Reshaping an antibody Fv against a helical Arcicella protein

The surface this antibody covers is mostly helical, formed by a stretch near the target's N-terminus and another near its C-terminus, and it mixes hydrophobic, polar and charged side chains. The target is a protein from Arcicella annotated as a Staphylococcal protein, and the sequence may be just one domain of it.

Target sequence: METSMSNTRIFFLVQQYHEMMSDNMQYIQEGIILLKQHFIQGTKTEELEKIEDELSSLHEQHTQNIYTCLQIKQAYLTDNKIIMNQLNQIFCMIECSIFRAECDFRRLIKRISE

Starting Fv: VH: EVQLVESGGGLIQPGGSLRLSCVVSGFIIRGRSGSWIRQAPGKGLEWVSVIGYEGETFYADSVKGRFTISRDSSQNTLYLQMNSLRAEDTAVYYCARGANLFSAWGQGTLVTVSS VL: DIQMTQSPSPLSASVGDRVTITCQASQDVSFFLNWYQQKPGKAPKLLIHDATFLAAGVPSRFSGSGSGTDFTFTISSLQPEDIATYYCQQYVTDSNTFGGGTKVEIK

Here is the predicted structure of the unmutated complex.
């Protein structure tokens, strides 16, 4: 049996990632709204269209990752054995997706402020 | 950027009470769990308490029953109510974002418990 | 509870030296170990999470390795601004446990 993390720590770890993705999803939605407003009032550039496409893809990915986190949390409440390697792989993917969304949002803000 | 600012520290007699506040601000918010970590003068770090997004709380054994962590989401503020204070509670108290990984910290507020 | 033992403490080194700090857990903590830097009079700062991953904005001269009970934190080329106390922290048990800290000084 792999190293067992306490039920409390696993619960808060999964919750922390769920919260981070939920906040990041709101951030993505605000970015898409800003882009659409900019396209009405400004010039629709190829760079901004690529940022919009990536943010939309990340929004979908975050939706799936949130669902996965809720499933893990529910499964943990009913059966508290979880394989740590599988958890680490999922959380690494979530970290990468959050980082990319932050980068895209920073690029968006810089571009529309010009 | 995320900023955490603690307040409410001070000098108090043993058996007294204090409430610490931690006002959170920032453009990008990661994680909604909040923690308190303390550091006695010249000593290392000691985790004190955590509150989760849905209000779940947990405490270190050294403070259980005496300290209460809470949150006011409308004011984006984390609290630590400290009752029945003891000399060994003397420390700088930090608030931090997170429950397991503490990626953002305040600058701390000093609590001194002395006769 | 899990005891976290750091060594050496304290540590003196010259600018440019490779600095290595170890953290030993009394029980298996898998990869659930973080490293923090605390400069005098300042709050701690997360440098390494989950044994090996650099936190955002952390210089590449910092690295972490290990799993289970034995962990290593390395500064590949010590800089003057790296004067600080470094803490490991496990998050496997209900109470997070920090190591006692390793103070790094410049000779």
């Amino acid at each position: 049996m792999e190293t067992s993390m306490s039920n409390t720590r696993i619960f808060f770890l999964v919750q922390q990632y769920h919260e981070m993705m939920s906040d990041n999803m709101q951030y993505i939605q605000e970015g898409i709204i800003l882009l659409k407003q900019h396209f009405i009032q400004g010039t629709k550039t190829e760079e901004l269209e690529k940022i919009e496409d990536e943010l939309s893809s990340l929004h979908e990915q975050h939706t799936q990752n949130i669902y996965t986190c809720l499933q893990i949390k529910q499964a943990y409440l009913t059966d508290n054995k979880i394989i740590m390697n599988q958890l680490n792989q999922i959380f690494c993917m979530i970290e990468c997706s959050i980082f990319r969304a932050e980068c895209d949002f920073r690029r968006l803000i810089k571009r529309i402020s010009e | 950027e995320v900023q955490l600012v603690e307040s409410g520290g001070g000098l108090i007699q043993p058996g007294g009470s204090l409430r610490l506040s931690c006002v959170v601000s920032g453009f990008i918010i990661r994680g909604r769990s909040g923690s308190w970590i303390r550091q006695a003068p010249g000593k290392g770090l000691e985790w004190v308490s955590v509150i989760g997004y849905e209000g779940e709380t947990f405490y270190a054994d050294s403070v259980k029953g005496r300290f209460t962590i809470s949150r006011d989401s409308s004011q984006n503020t984390l609290y630590l109510q400290m009752n029945s204070l003891r000399a060994e509670d003397t420390a700088v108290y930090y608030c931090a974002r997170g429950a397991n990984l503490f990626s953002a910290w305040g600058q701390g507020t000093l609590v001194t418990v002395s006769s | 509870d899990i005891q976290m033992t750091q060594s050496p403490s304290p540590l003196s080194a010259s600018v440019g030296d490779r600095v290595t700090i170890t953290c030993q857990a009394s029980q298996d903590v898998s990869f659930f170990l973080n490293w923090y830097q605390q400069k005098p009079g300042k709050a701690p700062k997360l440098l390494i999470h989950d044994a090996t991953f650099l936190a955002a904005g952390v210089p590449s001269r910092f690295s972490g390795s290990g799993s289970g009970t034995d962990f290593t934190f390395t500064i590949s080329s010590l800089q003057p601004e790296d004067i600080a106390t470094y803490y490991c922290q496990q998050y496997v048990t209900d109470s997070n446990t920090f190591g006692g800290g390793t103070k790094v000084e410049i000779k």

All structures and effects on binding here are a computational model's best guesses, and none has been measured. Antibody residues are marked HC (heavy chain) or LC (light chain) and numbered sequentially along each chain, while unmarked residues belong to the target. Each variant is made from, and compared with, the best design so far, called the reference.

The first variant combines HC F27->V with LC D94->S and scores below the starting design, which remains the reference. The changes remove a ring from CDR-H1 and a charge from CDR-L3, but neither design is placed reliably on the target, so contacts cannot explain the result.

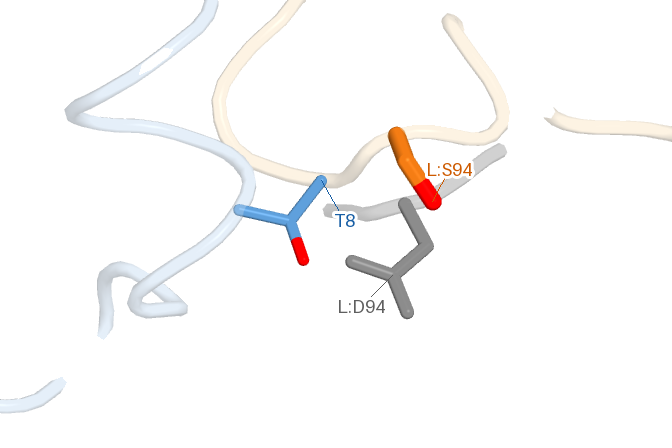
LC D94->S near target T8, with the old binder laid onto the new pose, the old side chain gray, the new one orange and the target blue. Throughout, dashed lines are the polar contacts of just the one model drawn; some don't hold up in repeat predictions, and the text doesn't count them.

HC L101->F, in CDR-H3, is predicted to improve binding and becomes the reference. The antibody now takes a defined position, with the new residue lying against Q16 and M20 and its backbone hydrogen bonding to Q16. A broad, flat ring probably fills this site better than leucine.

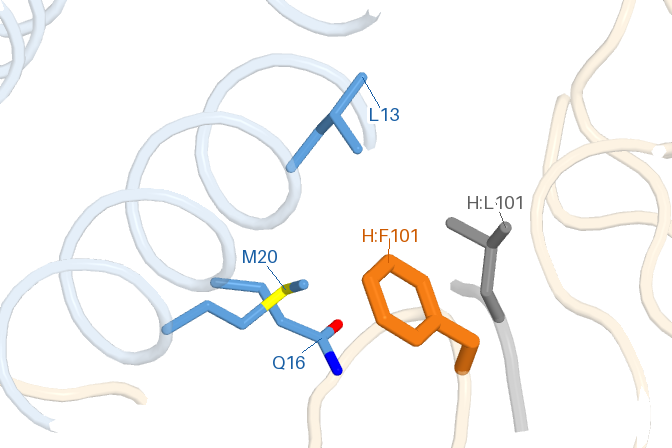
HC L101->F with target L13, Q16 and M20.

HC N100->K with LC F53->Y is a much poorer predicted binder. In the reference, HC N100 hydrogen bonds to the side chain and backbone of R9, touches F12 and bonds through its own backbone to Q16, while LC F53 in CDR-L2 rests on C92 and E95. The variant has no dependable pose, and either change could be responsible.

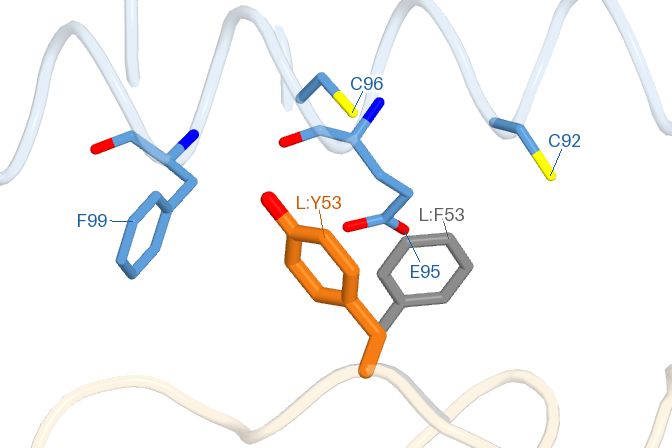
LC F53->Y, overlaid on the reference pose, with target C92, E95, C96 and F99.

LC V92->F, in CDR-L3, scores level with the reference and is not kept. The ring preserves valine's contact with M5 and the backbone hydrogen bond to S6, and also reaches S4. There seems to be room here, though filling it with a plain ring earns nothing.

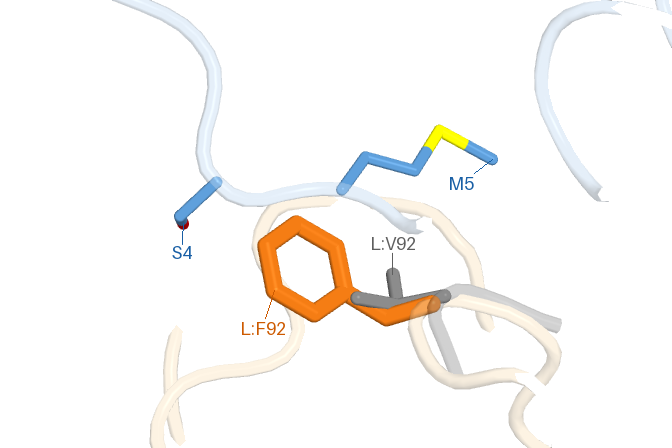
LC V92->F beside target S4 and M5.

HC R32->E, in CDR-H1, is predicted to weaken binding. Both side chains lie against E19, but arginine forms a salt bridge with D23, whereas glutamate puts a negative charge beside it. Trading attraction for repulsion is the likely cost.

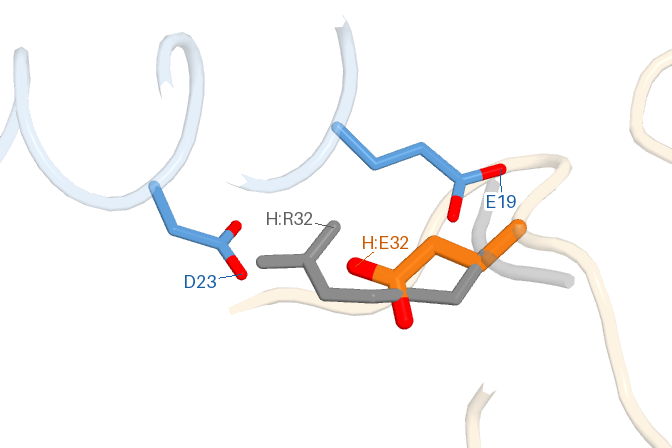
HC R32->E with target E19 and D23.

Pairing HC F58->L with HC N100->R is predicted to be severely damaging. The first change removes the CDR-H2 ring that touches T8, and the second replaces the amide bonded to R9. A long, positive side chain may sit badly beside that target arginine, but the variant's placement is uncertain and the two effects cannot be separated.

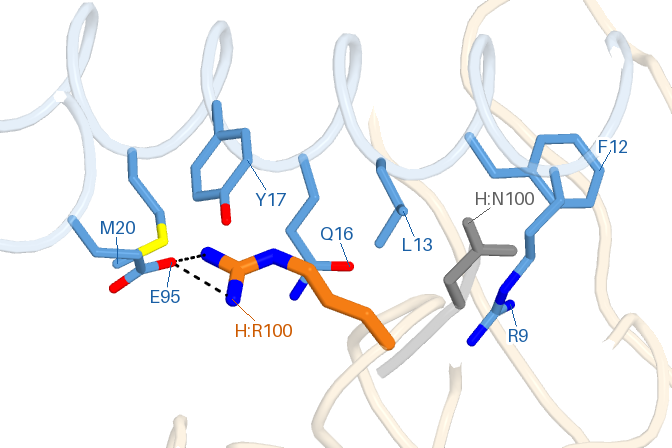
HC N100->R among target R9, F12, L13 and Q16.

HC A99->M together with LC T93->Y scores far below the reference. Both original residues hydrogen bond to R9 through their backbones, and HC A99 also bonds to Q16 and touches F12. Larger side chains might disturb this close approach, although no trustworthy pose remains to show it.

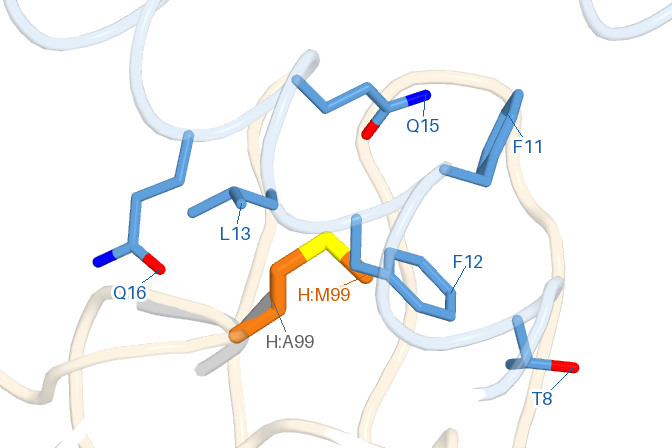
HC A99->M, overlaid on the reference pose, near target F12, Q15 and Q16.

HC G52->T, in CDR-H2, is predicted to impair binding greatly. The glycine only grazes F12 and Q15, yet with threonine the antibody no longer settles on the target. The loop may need glycine's small size or its unusual backbone freedom, so sparse contacts do not make a position safe to change.

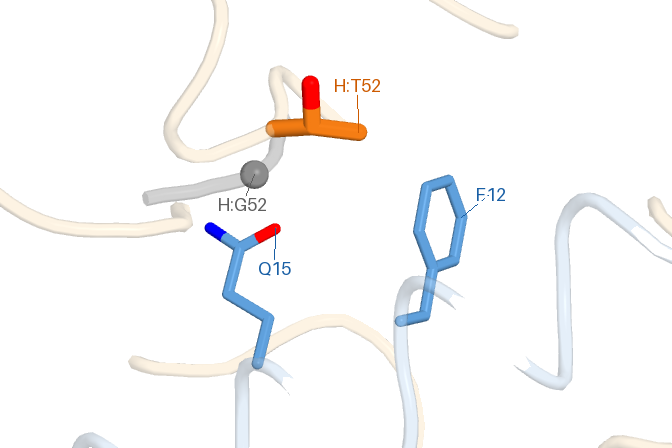
HC G52->T beside target F12 and Q15.

The variant with HC G98->A and LC F53->L is a far poorer predicted binder, with no reliable placement. In the reference, HC G98 just brushes Q16 and LC F53 covers C92 and E95. Crowding in CDR-H3, loss of the ring, or both could account for the drop.

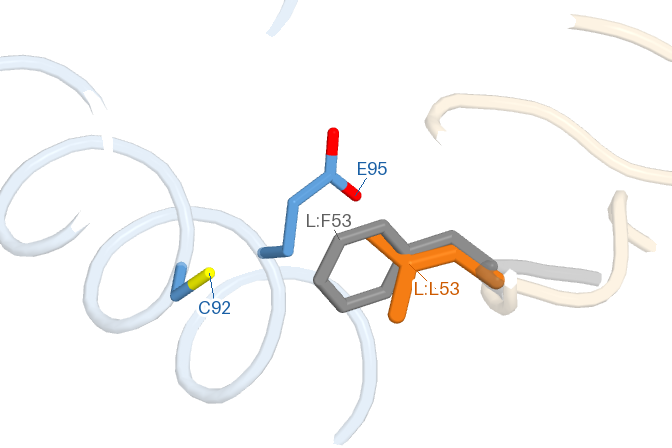
LC F53->L, overlaid on the reference pose, with target C92 and E95.

HC E56->Q with LC D50->I is predicted to strengthen binding, and both changes are carried forward. HC Q56 keeps the hydrogen bond to Q15 and the contact with F11, and adds F12. In CDR-L2, LC D50 bonds to Y17 but sits close to the likewise negative E95, whereas isoleucine gives up that bond and packs against F91 and E95. Elsewhere, HC N100 and HC F101 reach L13 and LC F32 reaches F91, while HC N100 leaves F12 and HC Y53 leaves H18. Relief of charge repulsion is plausible, but neither change is tested alone.

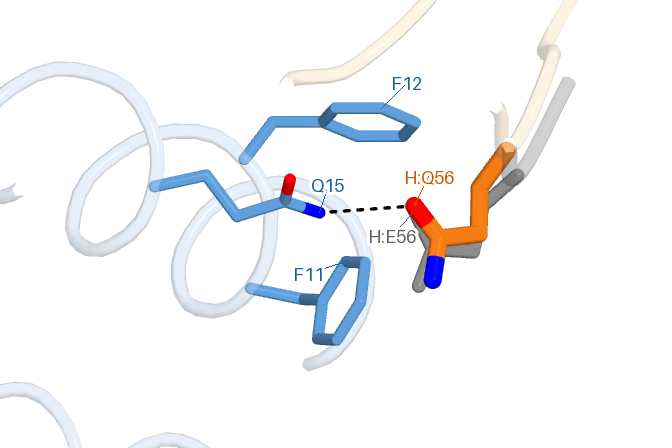
HC E56->Q with target F11, F12 and Q15.

HC F101->Y plus LC D94->E is predicted to be tolerated without gain, so the reference stands. Tyrosine keeps the contacts with L13, Q16 and Y17 and exchanges M20 for E95. The longer acid in CDR-L3 loses a hydrogen bond to S6 but retains its backbone bond to R9.

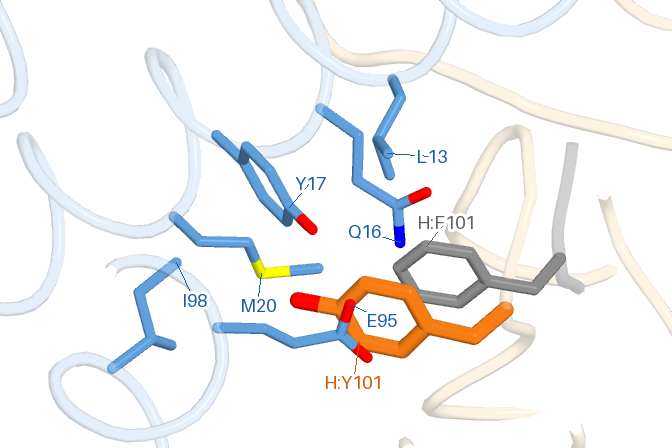
HC F101->Y among target L13, Q16, Y17, M20 and E95.

LC F53->L with LC V92->P is predicted to weaken binding sharply. Leucine keeps C96 but trades C92 and E95 for F99. Proline touches L13 instead of M5, and the backbone bond to S6 disappears, as do bonds from HC N100 and LC D94 to R9. Its rigid ring may reshape CDR-L3, though the leucine could share the blame.

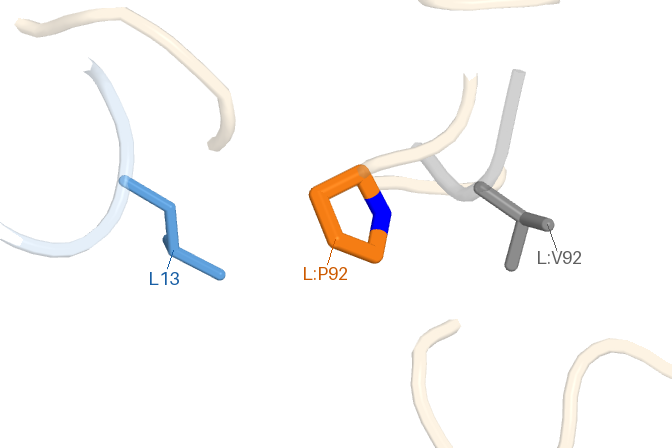
LC V92->P near target L13, with the old binder laid onto the new pose.

HC N100->L combined with LC I50->V scores below the reference. Leucine lies against R9, F12 and L13 but cannot make asparagine's side-chain hydrogen bonds. The shorter valine leaves F91 and E95 and only skims Y17 and C92. Backbone bonds to S6, R9 and Q15 are lost elsewhere, suggesting a wider loosening.

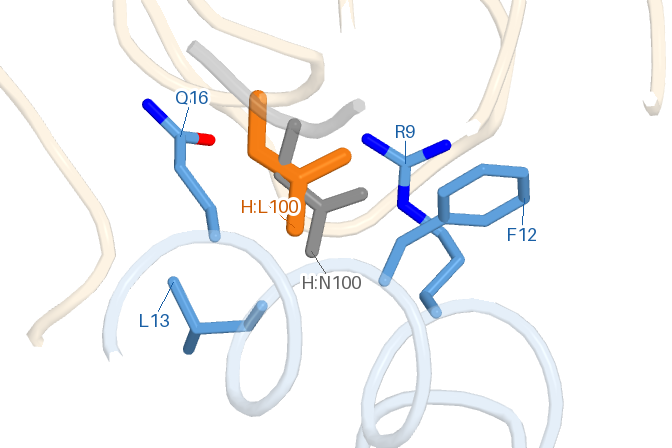
HC N100->L with target R9, F12, L13 and Q16.

HC N100->V alone is predicted to be highly damaging. Valine touches R9, F12 and L13 and keeps the backbone bond to Q16, but the amide's bonds to R9 vanish, along with backbone bonds from HC A99 to R9 and LC V92 to S6. This single change is the clearest sign that hydrophobic contact cannot replace the asparagine's polar network.

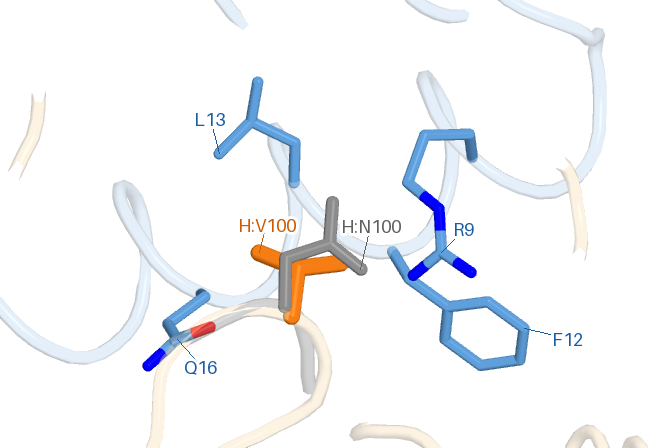
HC N100->V with target R9, F12, L13 and Q16.

HC S33->E with LC V92->I is predicted to impair binding. In CDR-H1, the serine's hydroxyl bonds to E19, while glutamate brings a like charge close to it. That repulsion may outweigh glutamate's new contacts with F12, Q15 and Q16. Isoleucine keeps valine's contacts and adds T3 and S4, making it the less likely cause.

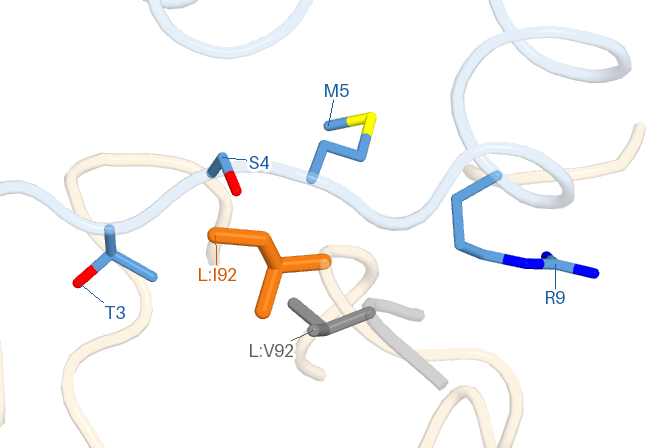
LC V92->I near target T3, S4, M5 and R9.

LC F53->I and LC Y91->H together give a poorer predicted binder. Isoleucine abandons C92, E95 and C96 for Q64, and histidine keeps L13 but loses M5. LC H49 gains a bond to Y17, but HC E54 loses its salt bridge to K73 and its bond to Q15, suggesting that the whole Fv shifts.

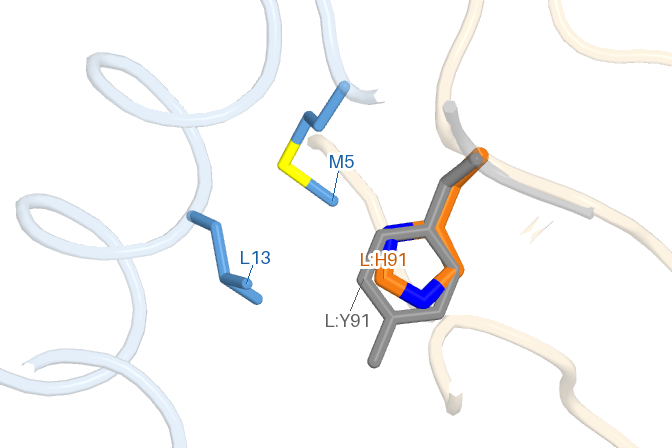
LC Y91->H near target M5 and L13, with the old binder laid onto the new pose.

HC G31->E with LC V92->Y scores above the reference and replaces it. HC E31, like the glycine, hardly meets E19. The tyrosine keeps the backbone bond to S6, lies along T3, S4, M5 and N88, and adds hydrogen bonds to N88 and the backbones of T3 and M5. LC F31 loses contact with N88, and LC L46 gains F99. Since phenylalanine brings no gain in an earlier reference, the hydroxyl is an appealing explanation, although HC E31 may contribute.

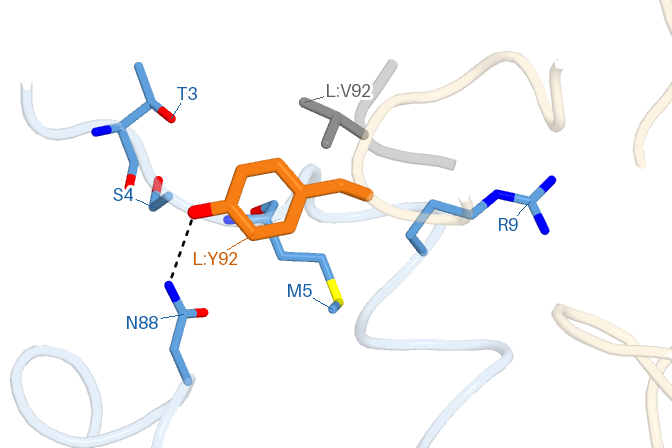
LC V92->Y with target T3, S4, M5, R9 and N88.

HC Y53->I with HC F101->Y scores far below the reference. In CDR-H2, isoleucine touches Q15 and E19, but both it and HC E54 lose their backbone bonds to Q15. HC Y101 lacks phenylalanine's contacts with L13 and Y17, and the salt bridge from HC R97 to D23 breaks. The earlier tolerance of HC Y101 points toward the isoleucine, without proving it responsible.

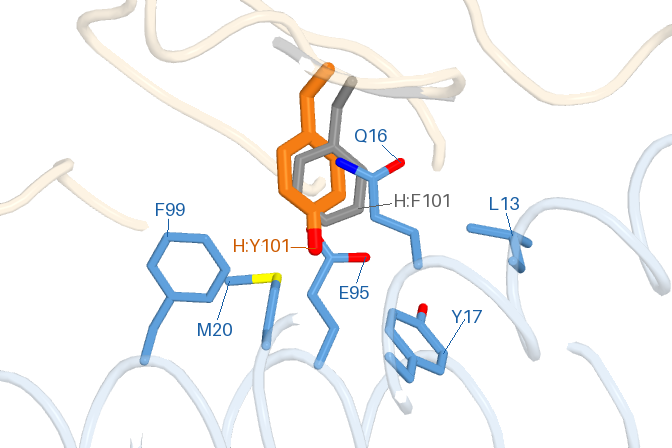
HC F101->Y among target L13, Q16, Y17, M20, E95 and F99.

The best design overall carries HC G31->E, HC E56->Q, HC L101->F, LC D50->I and LC V92->Y. It is a far better predicted binder than the start, and its interface is modelled with moderate confidence.

Final Fv: VH: EVQLVESGGGLIQPGGSLRLSCVVSGFIIRERSGSWIRQAPGKGLEWVSVIGYEGQTFYADSVKGRFTISRDSSQNTLYLQMNSLRAEDTAVYYCARGANFFSAWGQGTLVTVSS VL: DIQMTQSPSPLSASVGDRVTITCQASQDVSFFLNWYQQKPGKAPKLLIHIATFLAAGVPSRFSGSGSGTDFTFTISSLQPEDIATYYCQQYYTDSNTFGGGTKVEIK

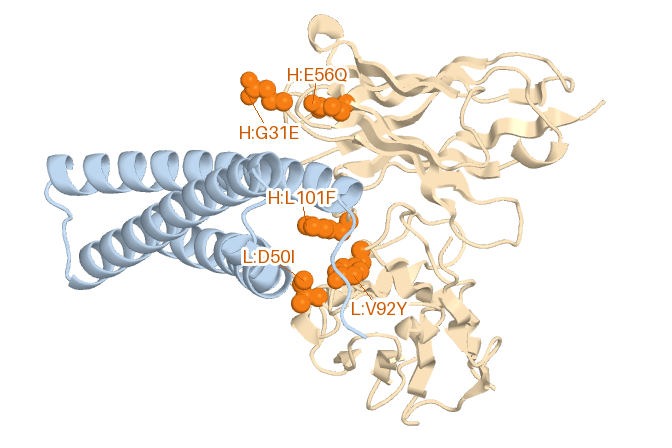
The final complex, with the target pale blue, the antibody pale orange and the side chains that differ from the start as orange spheres.

The predictions favor a binder centred on CDR-H3, with the small amide of HC N100 bonding to R9 and an aromatic ring, as in HC F101, over L13, Q16, Y17 and M20. Toward the acidic E19 and D23, they favor positive or hydroxyl side chains: HC R32, HC R97 and HC S33. Around F12 and Q15 they favor the tiny HC G52, and the best design has aromatic HC Y53 and neutral HC Q56 alongside it. On the light chain, where the evidence comes mostly from paired changes, they favor hydrophobic LC I50 beside E95, aromatic LC F53 near C96, and LC Y92, which can both pack and hydrogen bond along the target's N-terminus.

They argue against acidic side chains pointing at E19, D23 or E95, and against long positive or purely hydrophobic replacements for HC N100. Added bulk at HC G52 is also disfavored, as, less certainly, are larger residues at HC G98 and HC A99 and proline in place of LC Y92.